# Shaping a minibinder against a cupin barrel protein

Our target was the Cupin 2 conserved barrel domain-containing protein from Micrococcaceae.

Target sequence: MPPKAFGPAEADPNADVHVFRAADAPEPRTGTPPAMTRKLEGDGANLIFLTFTPGQVLRAHTTAHPITLQTLQGTLKVVTDQGEVDLVVGTVMHLRAMVVHEVSAPEDAPERNVLLLTMLTGERHSTDPTAAA

Starting binder sequence: GFAKDYERDRDVLQDVKFYGMQGNLKALDELIRELEEAINDPSVSPRLRRKLAILLPYVKEMREALERGDNAAFDRALNRFQDRVQELMRER

The two are predicted to dock like this:
Amino acid sequence: MPPKAFGPAEADPNADVHVFRAADAPEPRTGTPPAMTRKLEGDGANLIFLTFTPGQVLRAHTTAHPITLQTLQGTLKVVTDQGEVDLVVGTVMHLRAMVVHEVSAPEDAPERNVLLLTMLTGERHSTDPTAAA
Amino acid sequence: GFAKDYERDRDVLQDVKFYGMQGNLKALDELIRELEEAINDPSVSPRLRRKLAILLPYVKEMREALERGDNAAFDRALNRFQDRVQELMRER
Repeated sequence: MPPKAFGPAEADPNADVHVFRAADAPEPRTGTPPAMTRKLEGDGANLIFLTFTPGQVLRAHTTAHPITLQTLQGTLKVVTDQGEVDLVVGTVMHLRAMVVHEVSAPEDAPERNVLLLTMLTGERHSTDPTAAA
Repeated sequence: GFAKDYERDRDVLQDVKFYGMQGNLKALDELIRELEEAINDPSVSPRLRRKLAILLPYVKEMREALERGDNAAFDRALNRFQDRVQELMRER
């Protein structure tokens, strides 16, 4: 009943193992927003790849689930109400659901910058600590 | 209960947001089709149907801008769509 993921059938959701590379990220788009593709609507998580060129901005917003953010390639910056984070390769951010964030590629960033946004959709995102399995 | 319904509605709106943000004609066409289907589906709650109906014209505006290659118009439409989705996600 709810809208299903479009995007290409990037990955078979029924496979036991999925492997993605930064090279699998979408081709850059023109305009201010980055290119974006859902690679996997998987068990417990959606894996979303975004490709930024310098100056592109994923404008401030929230997500309905907790997320992690990490850069797979290049250089990105994340802004929240708690400040700025240089999201360089090797840095991982975790945000609770509905935390406002903005992601951008600085003007001096490389030509291609790839964000992995992992949306934690599992039923264990409940706030009841005893519900975790 | 009502908390479970709210969370499910919010998940649907999150999906709609991500699909609208993918920014290609195929994705937007399919999203429009699925929104129209859900809006007319009596198994979808009246509250969720109303929220989806509110979003449908925003998605159509994005699609029209993308079809004509107008990046500035697409950026503006996407911003308005994103703002409206966030507002609806907070509405109980």

Every structure and every change in binding described here was predicted by computation, and none was measured.

## Helix 1 and the ends of helix 4

We began with D15T/M89A. The binder's D15, on helix 1, formed a salt bridge with target R38 while lying near the like-charged E41, and its M89, on helix 4, rested against target A64. In this binder, the pair reduced predicted binding, so the starting design remained our reference, the best design so far. The variant could not be placed reliably on the target. Losing either the charge pair or the methionine's packing may have been responsible.

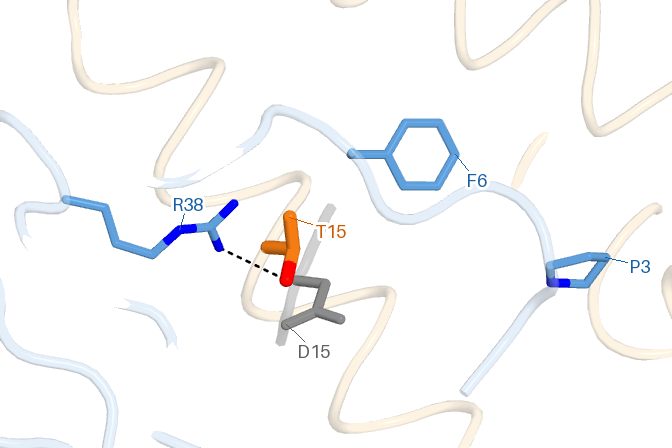
D15T beside target P3, F6 and R38, with the old side chain gray, the new one orange and target residues blue. In every panel, a dashed line is a polar contact in that particular model; the discussion ignores those that don't recur across predictions.

The second step was D15E/N71D, changing the aspartate at target R38 and an asparagine that hydrogen-bonded to target T30. All told, the variant was predicted to bind about as well as the reference, and it was set aside. E15 kept the salt bridge and reached target T127, while D71 kept its hydrogen bond and also touched target G31. The main interactions seemed preserved, although binder Q86 lost its bond to target T62.

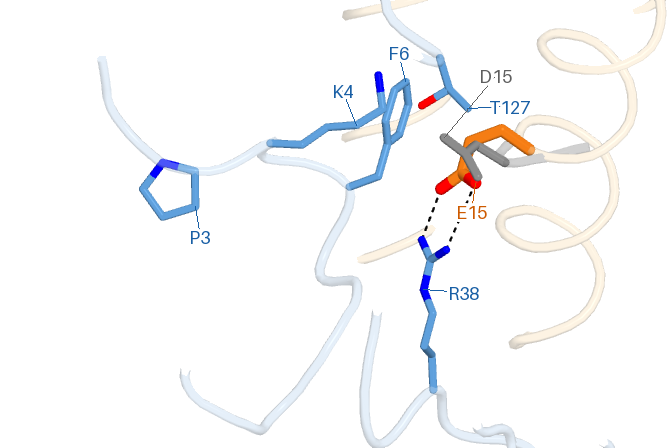
D15E with target F6, R38 and T127.

Next came Q14E/N71D. Binder Q14 lay against target T63, A64 and M119 and hydrogen-bonded to the A64 backbone, while N71 held target T30. Here was the takeaway: predicted binding improved, and this became the reference. E14 kept the glutamine's contacts, and D71 again added target G31. Nearby, binder F18 reached target T63 and binder Q22 bonded to the backbone of target R38. Comparison with the previous step pointed toward Q14E, but neither substitution was tested alone.

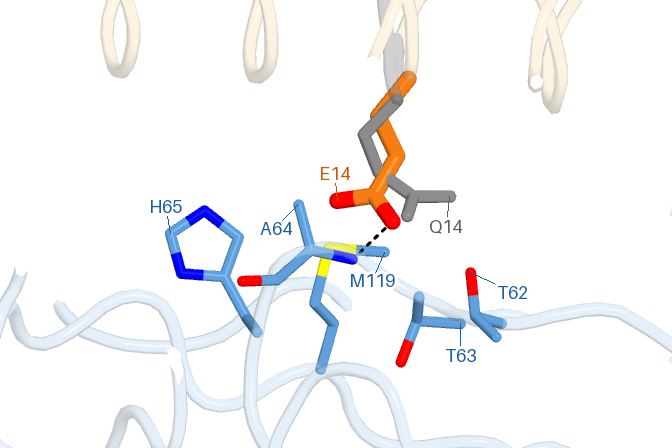
Q14E among target T63, A64, H65 and M119.

## Helix 1 and its neighbours around target F6, R38 and H65

K17G/Q22I replaced two polar side chains. Binder K17 hydrogen-bonded to the backbone of target T62, and Q22 lay along target M36 and T37, bonding to T37 and the R38 backbone. In this binder, the pair left computed binding about the same and was not kept. G17 made no lasting contact, and I22 only grazed target R29 and M36. Those hydrogen bonds were perhaps dispensable, or were offset by gains such as binder E14 bonding to the backbone of target H65.

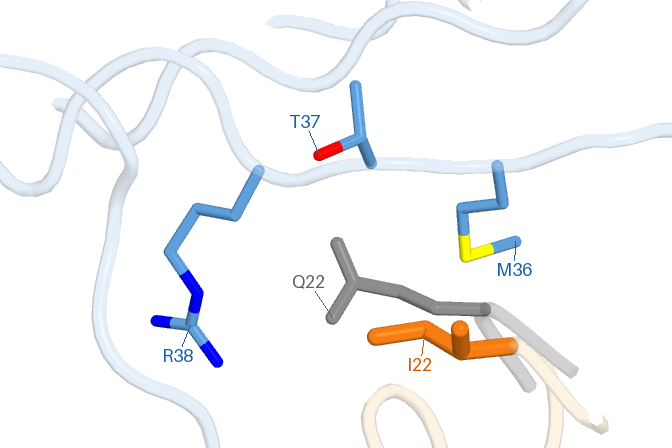
Q22I beside target M36, T37 and R38.

D15Y put an aromatic ring in place of the aspartate, which in this reference touched target F6 as well as pairing with R38. All told, the variant was predicted to bind more weakly. The tyrosine spread over target A5, F6, R38 and E41 and hydrogen-bonded to E41, but the salt bridge was gone. The broader contact apparently did not repay the lost charge or the added bulk.

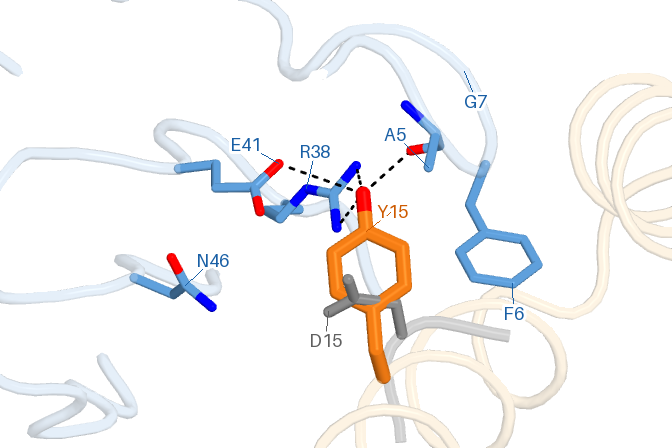
D15Y among target A5, F6, R38 and E41.

D15E/D75N lengthened that same acid and neutralized binder D75, which hydrogen-bonded to both the backbone and side chain of target T32. The takeaway was that modelled binding deteriorated. E15 still paired with target R38, but N75 only brushed the target's G31 to P33 loop, and the binder moved. Since D15E had been tolerated in the second step, D75N was the likelier cause, plausibly because an amide accepts hydrogen bonds less well than a carboxylate.

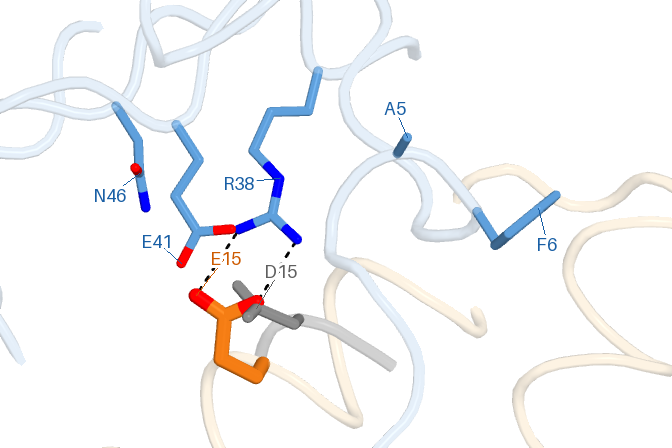
D15E near target F6, R38, E41 and N46.

Then came E14A/V16M. Binder E14 sat against target T63, A64 and M119 and bonded to the A64 backbone, while V16 touched target F6. In this binder, the substitutions lowered predicted binding. M16 still met F6, but A14 lost both M119 and the hydrogen bond, and the binder settled differently. Alanine was probably too short for this site, though the methionine may have contributed.

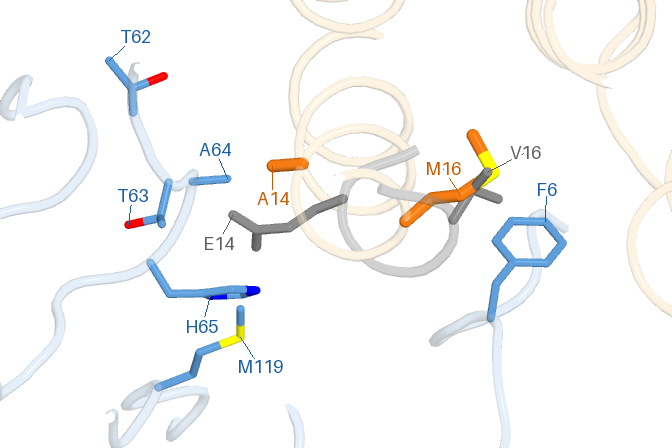
E14A/V16M with target F6, T63, A64 and M119.

D11N/L35W altered an aspartate that hydrogen-bonded to target H65 and a helix 2 leucine that leaned on target F6. All told, this variant was expected to bind far more weakly. No dependable arrangement of the complex emerged, so there were no new contacts to inspect. Tryptophan might have crowded F6, or asparagine might have been a poorer partner for the histidine.

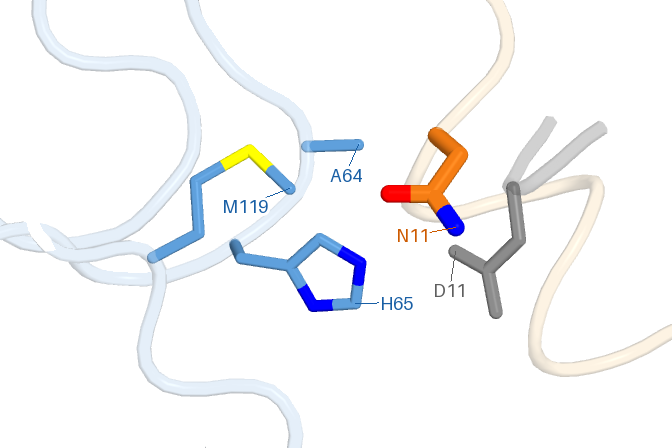
D11N near target A64, H65 and M119.

E14Y/F18M changed the glutamate beside target T63, A64 and M119, along with a phenylalanine nestled among target M36, I48, T63 and M119. Here was the takeaway: predicted binding deteriorated sharply. Again the binder's position was too uncertain to read. A flexible methionine may have filled that largely hydrophobic patch less well than a flat ring, or tyrosine may have been too large next door.

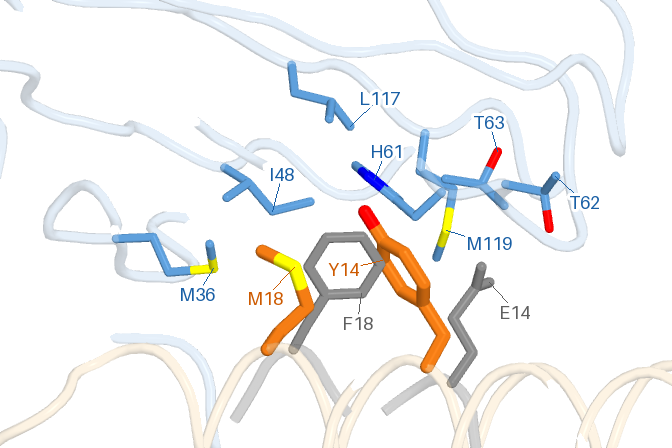
E14Y/F18M with target M36, I48, T63, L117 and M119.

D15E/Q22S changed the aspartate at target F6 and R38, and the glutamine running along target M36 to R38. In this binder, the pair weakened computed binding. E15 kept its salt bridge but left F6, S22 scarcely reached M36, and the binder shifted on the target. Lost hydrogen bonds at position 22 were an incomplete explanation, since the isoleucine variant had lost them too. Serine's small size, or its combination with E15, may have mattered.

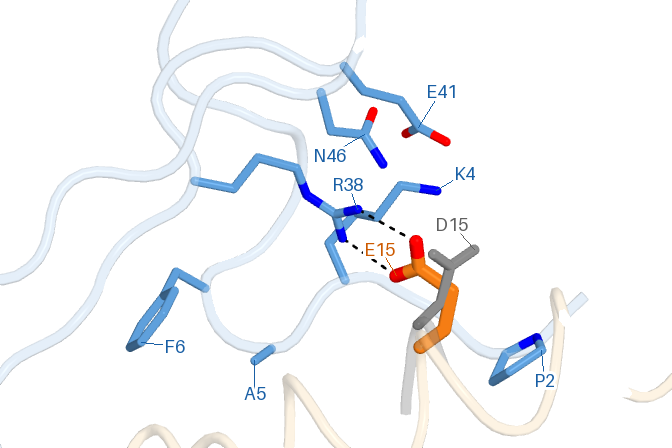
D15E alongside target K4, F6, R38 and E41.

## The target's stretch from R29 to R38

Our reference was still Q14E/N71D when D71E lengthened the aspartate that hydrogen-bonded to target T30 and lay against T30 and G31. All told, the variant bound more weakly in the prediction. E71 still touched both residues, but its hydrogen bond moved from T30 to the G31 backbone. This suggested that the shorter reach, shared by aspartate and asparagine, suited the loop better.

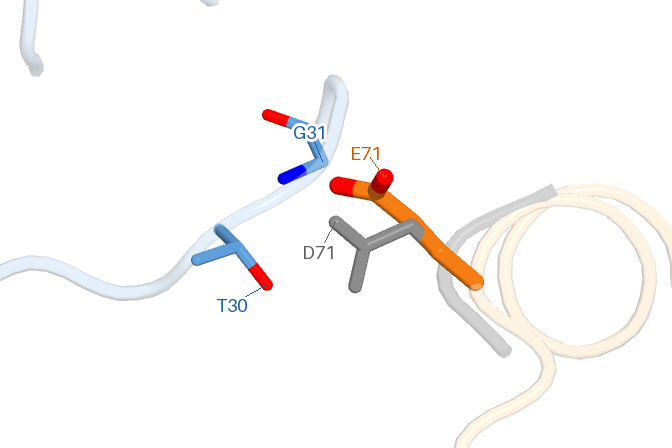
D71E beside target T30 and G31.

Q22E put a charge on the side chain that touched target M36 and T37 and bonded to T37 and the R38 backbone. The takeaway for Q22E was that predicted binding improved, and it joined the reference. E22 gave up the T37 hydrogen bond, kept the backbone bond and formed a salt bridge with R38, while binder D15 lost its own bridge to that arginine. Position 22 was apparently the better place from which to offer R38 a negative charge.

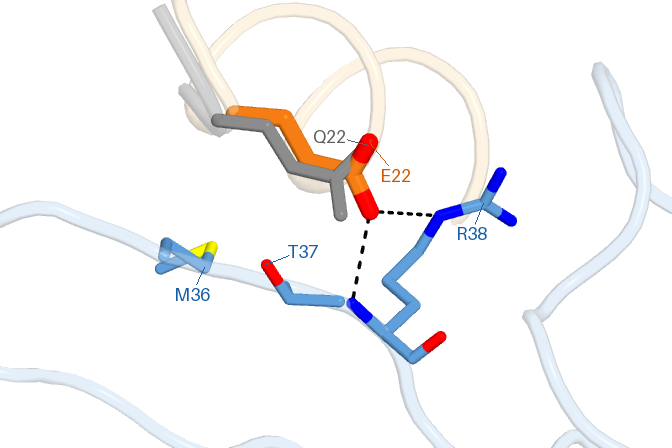
Q22E with target M36, T37 and R38.

F74I exchanged a helix 4 ring, which rested on target R29 and P33, for a branched aliphatic side chain. In this binder, that single substitution greatly reduced predicted binding. I74 hardly reached R29 and no longer met P33, and binder D71 lost its packing against target T30 and G31. Aromatic faces sit well against arginine and proline, so the ring probably steadied this whole part of the interface.

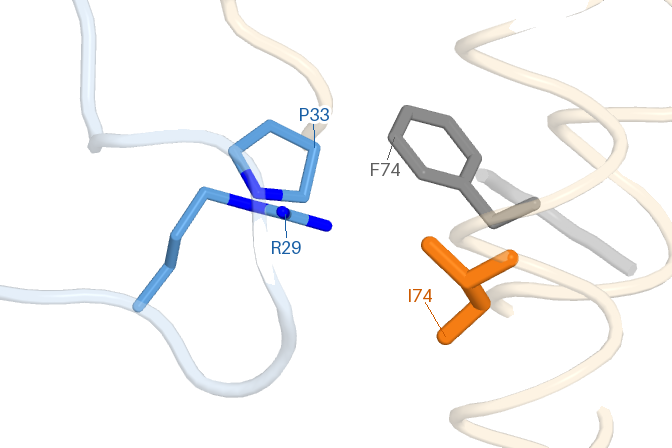
F74I with target R29 and P33.

## The target's N-terminal segment and its loop from R59 to H65

Y19R/N79D introduced two charges. Binder Y19 covered target F6, G7 and R38, while N79 lay against target R59 and hydrogen-bonded to it. All told, the variant was modelled as a weaker binder and was dropped. D79 gained a salt bridge with R59, but R19 kept only G7, and R38 switched its salt bridge from binder E22 back to D15. Losing the ring and placing a positive charge near R38 may have outweighed any gain, though the substitutions were not separated.

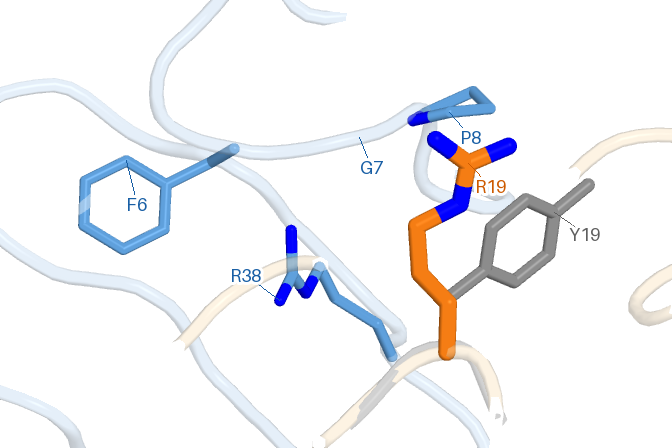
Y19R among target F6, G7, P8 and R38.

K17L/Q82N replaced the lysine bonded to the backbone of target T62 and a glutamine that by then only skimmed target R59. Here was the takeaway: computed binding improved, and both substitutions entered the reference. L17 made only glancing contact with target H61 and T62, whereas N82 hydrogen-bonded to the backbone of target A60. Binder R8 and E14 gained bonds to the backbone of target A64 and H65, respectively, while others disappeared, including binder D11's to H65. A better fit along this loop was a plausible reason, with neither substitution earning sole credit.

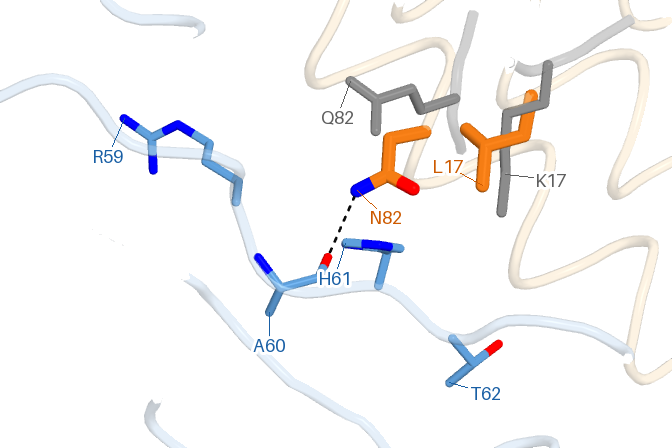
K17L/Q82N along target R59, A60, H61 and T62.

D15E was then made alone, in a reference where D15 touched only target F6. In this binder, it did not appreciably alter predicted binding and was not adopted. E15 left F6 and lay near the like-charged target E41, and binder R8 and R10 lost contact with target A64. With binder E22 serving target R38, the length of this acid seemed to matter little.

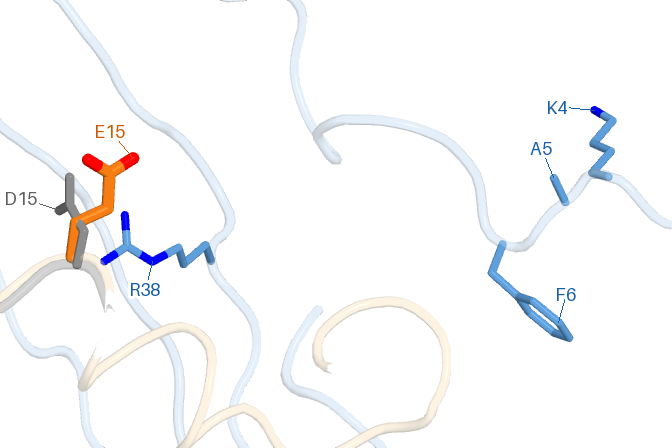
D15E near target K4, A5, F6 and R38.

R8Y replaced a binder loop arginine that hydrogen-bonded to the backbone of target A64. All told, the variant was predicted to bind much as before, and the reference stood. Y8 instead lay against target M1 and P2 and bonded to the M1 backbone, while binder D11 gained a salt bridge with target R124. One set of peripheral contacts had apparently been traded for another of similar worth.

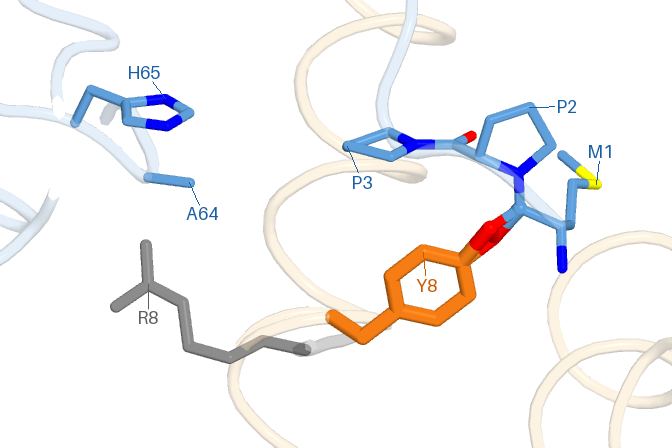
R8Y with target M1, P2, A64 and H65.

## The whole interface

The best design carried Q14E/K17L/Q22E/N71D/Q82N and was predicted to bind far better than the start, with a confidently modelled interface.

Final binder sequence: GFAKDYERDRDVLEDVLFYGMEGNLKALDELIRELEEAINDPSVSPRLRRKLAILLPYVKEMREALERGDDAAFDRALNRFNDRVQELMRER

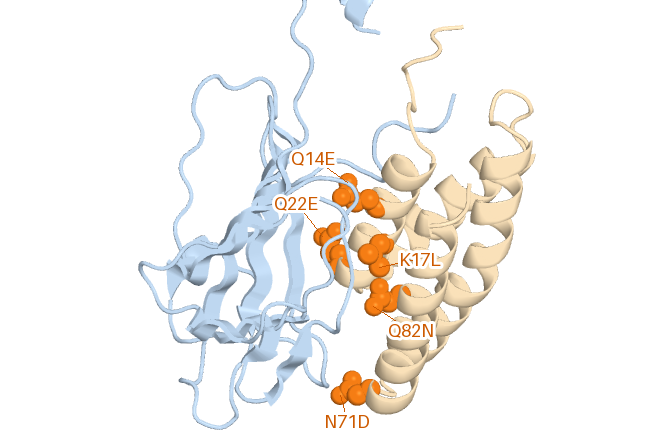
The whole final complex, with the target pale blue, the binder pale orange and side chains that differ from the start as orange spheres.

So what did this target want from a binder? The predictions favored aromatic side chains on both main contact helices. The clearest case was binder F74, against target R29 and P33. Binder F18, on the hydrophobic patch of target M36, I48, L117 and M119, and Y19, over target F6 and R38, also appeared to carry the interface, although each was changed only as part of a pair.

Around those rings, the predictions favored polar groups with a suitable charge and reach: glutamate at binder position 22 for target R38, and aspartate rather than glutamate at 71 for target T30. Paired substitutions also supported glutamate at 14 against target T63 to H65, aspartate at 75 beside target T32, and asparagine at 82 for the backbone of target A60, together with leucine at 17. Position 8 accepted arginine or tyrosine, and position 15 accepted either acid in the final design.

The predictions argued against removing the ring at 74, lengthening the acid at 71 or putting tyrosine at 15, and strongly against the pairs D11N/L35W and E14Y/F18M. They favored a well-placed ring or charge over simply touching more of the target.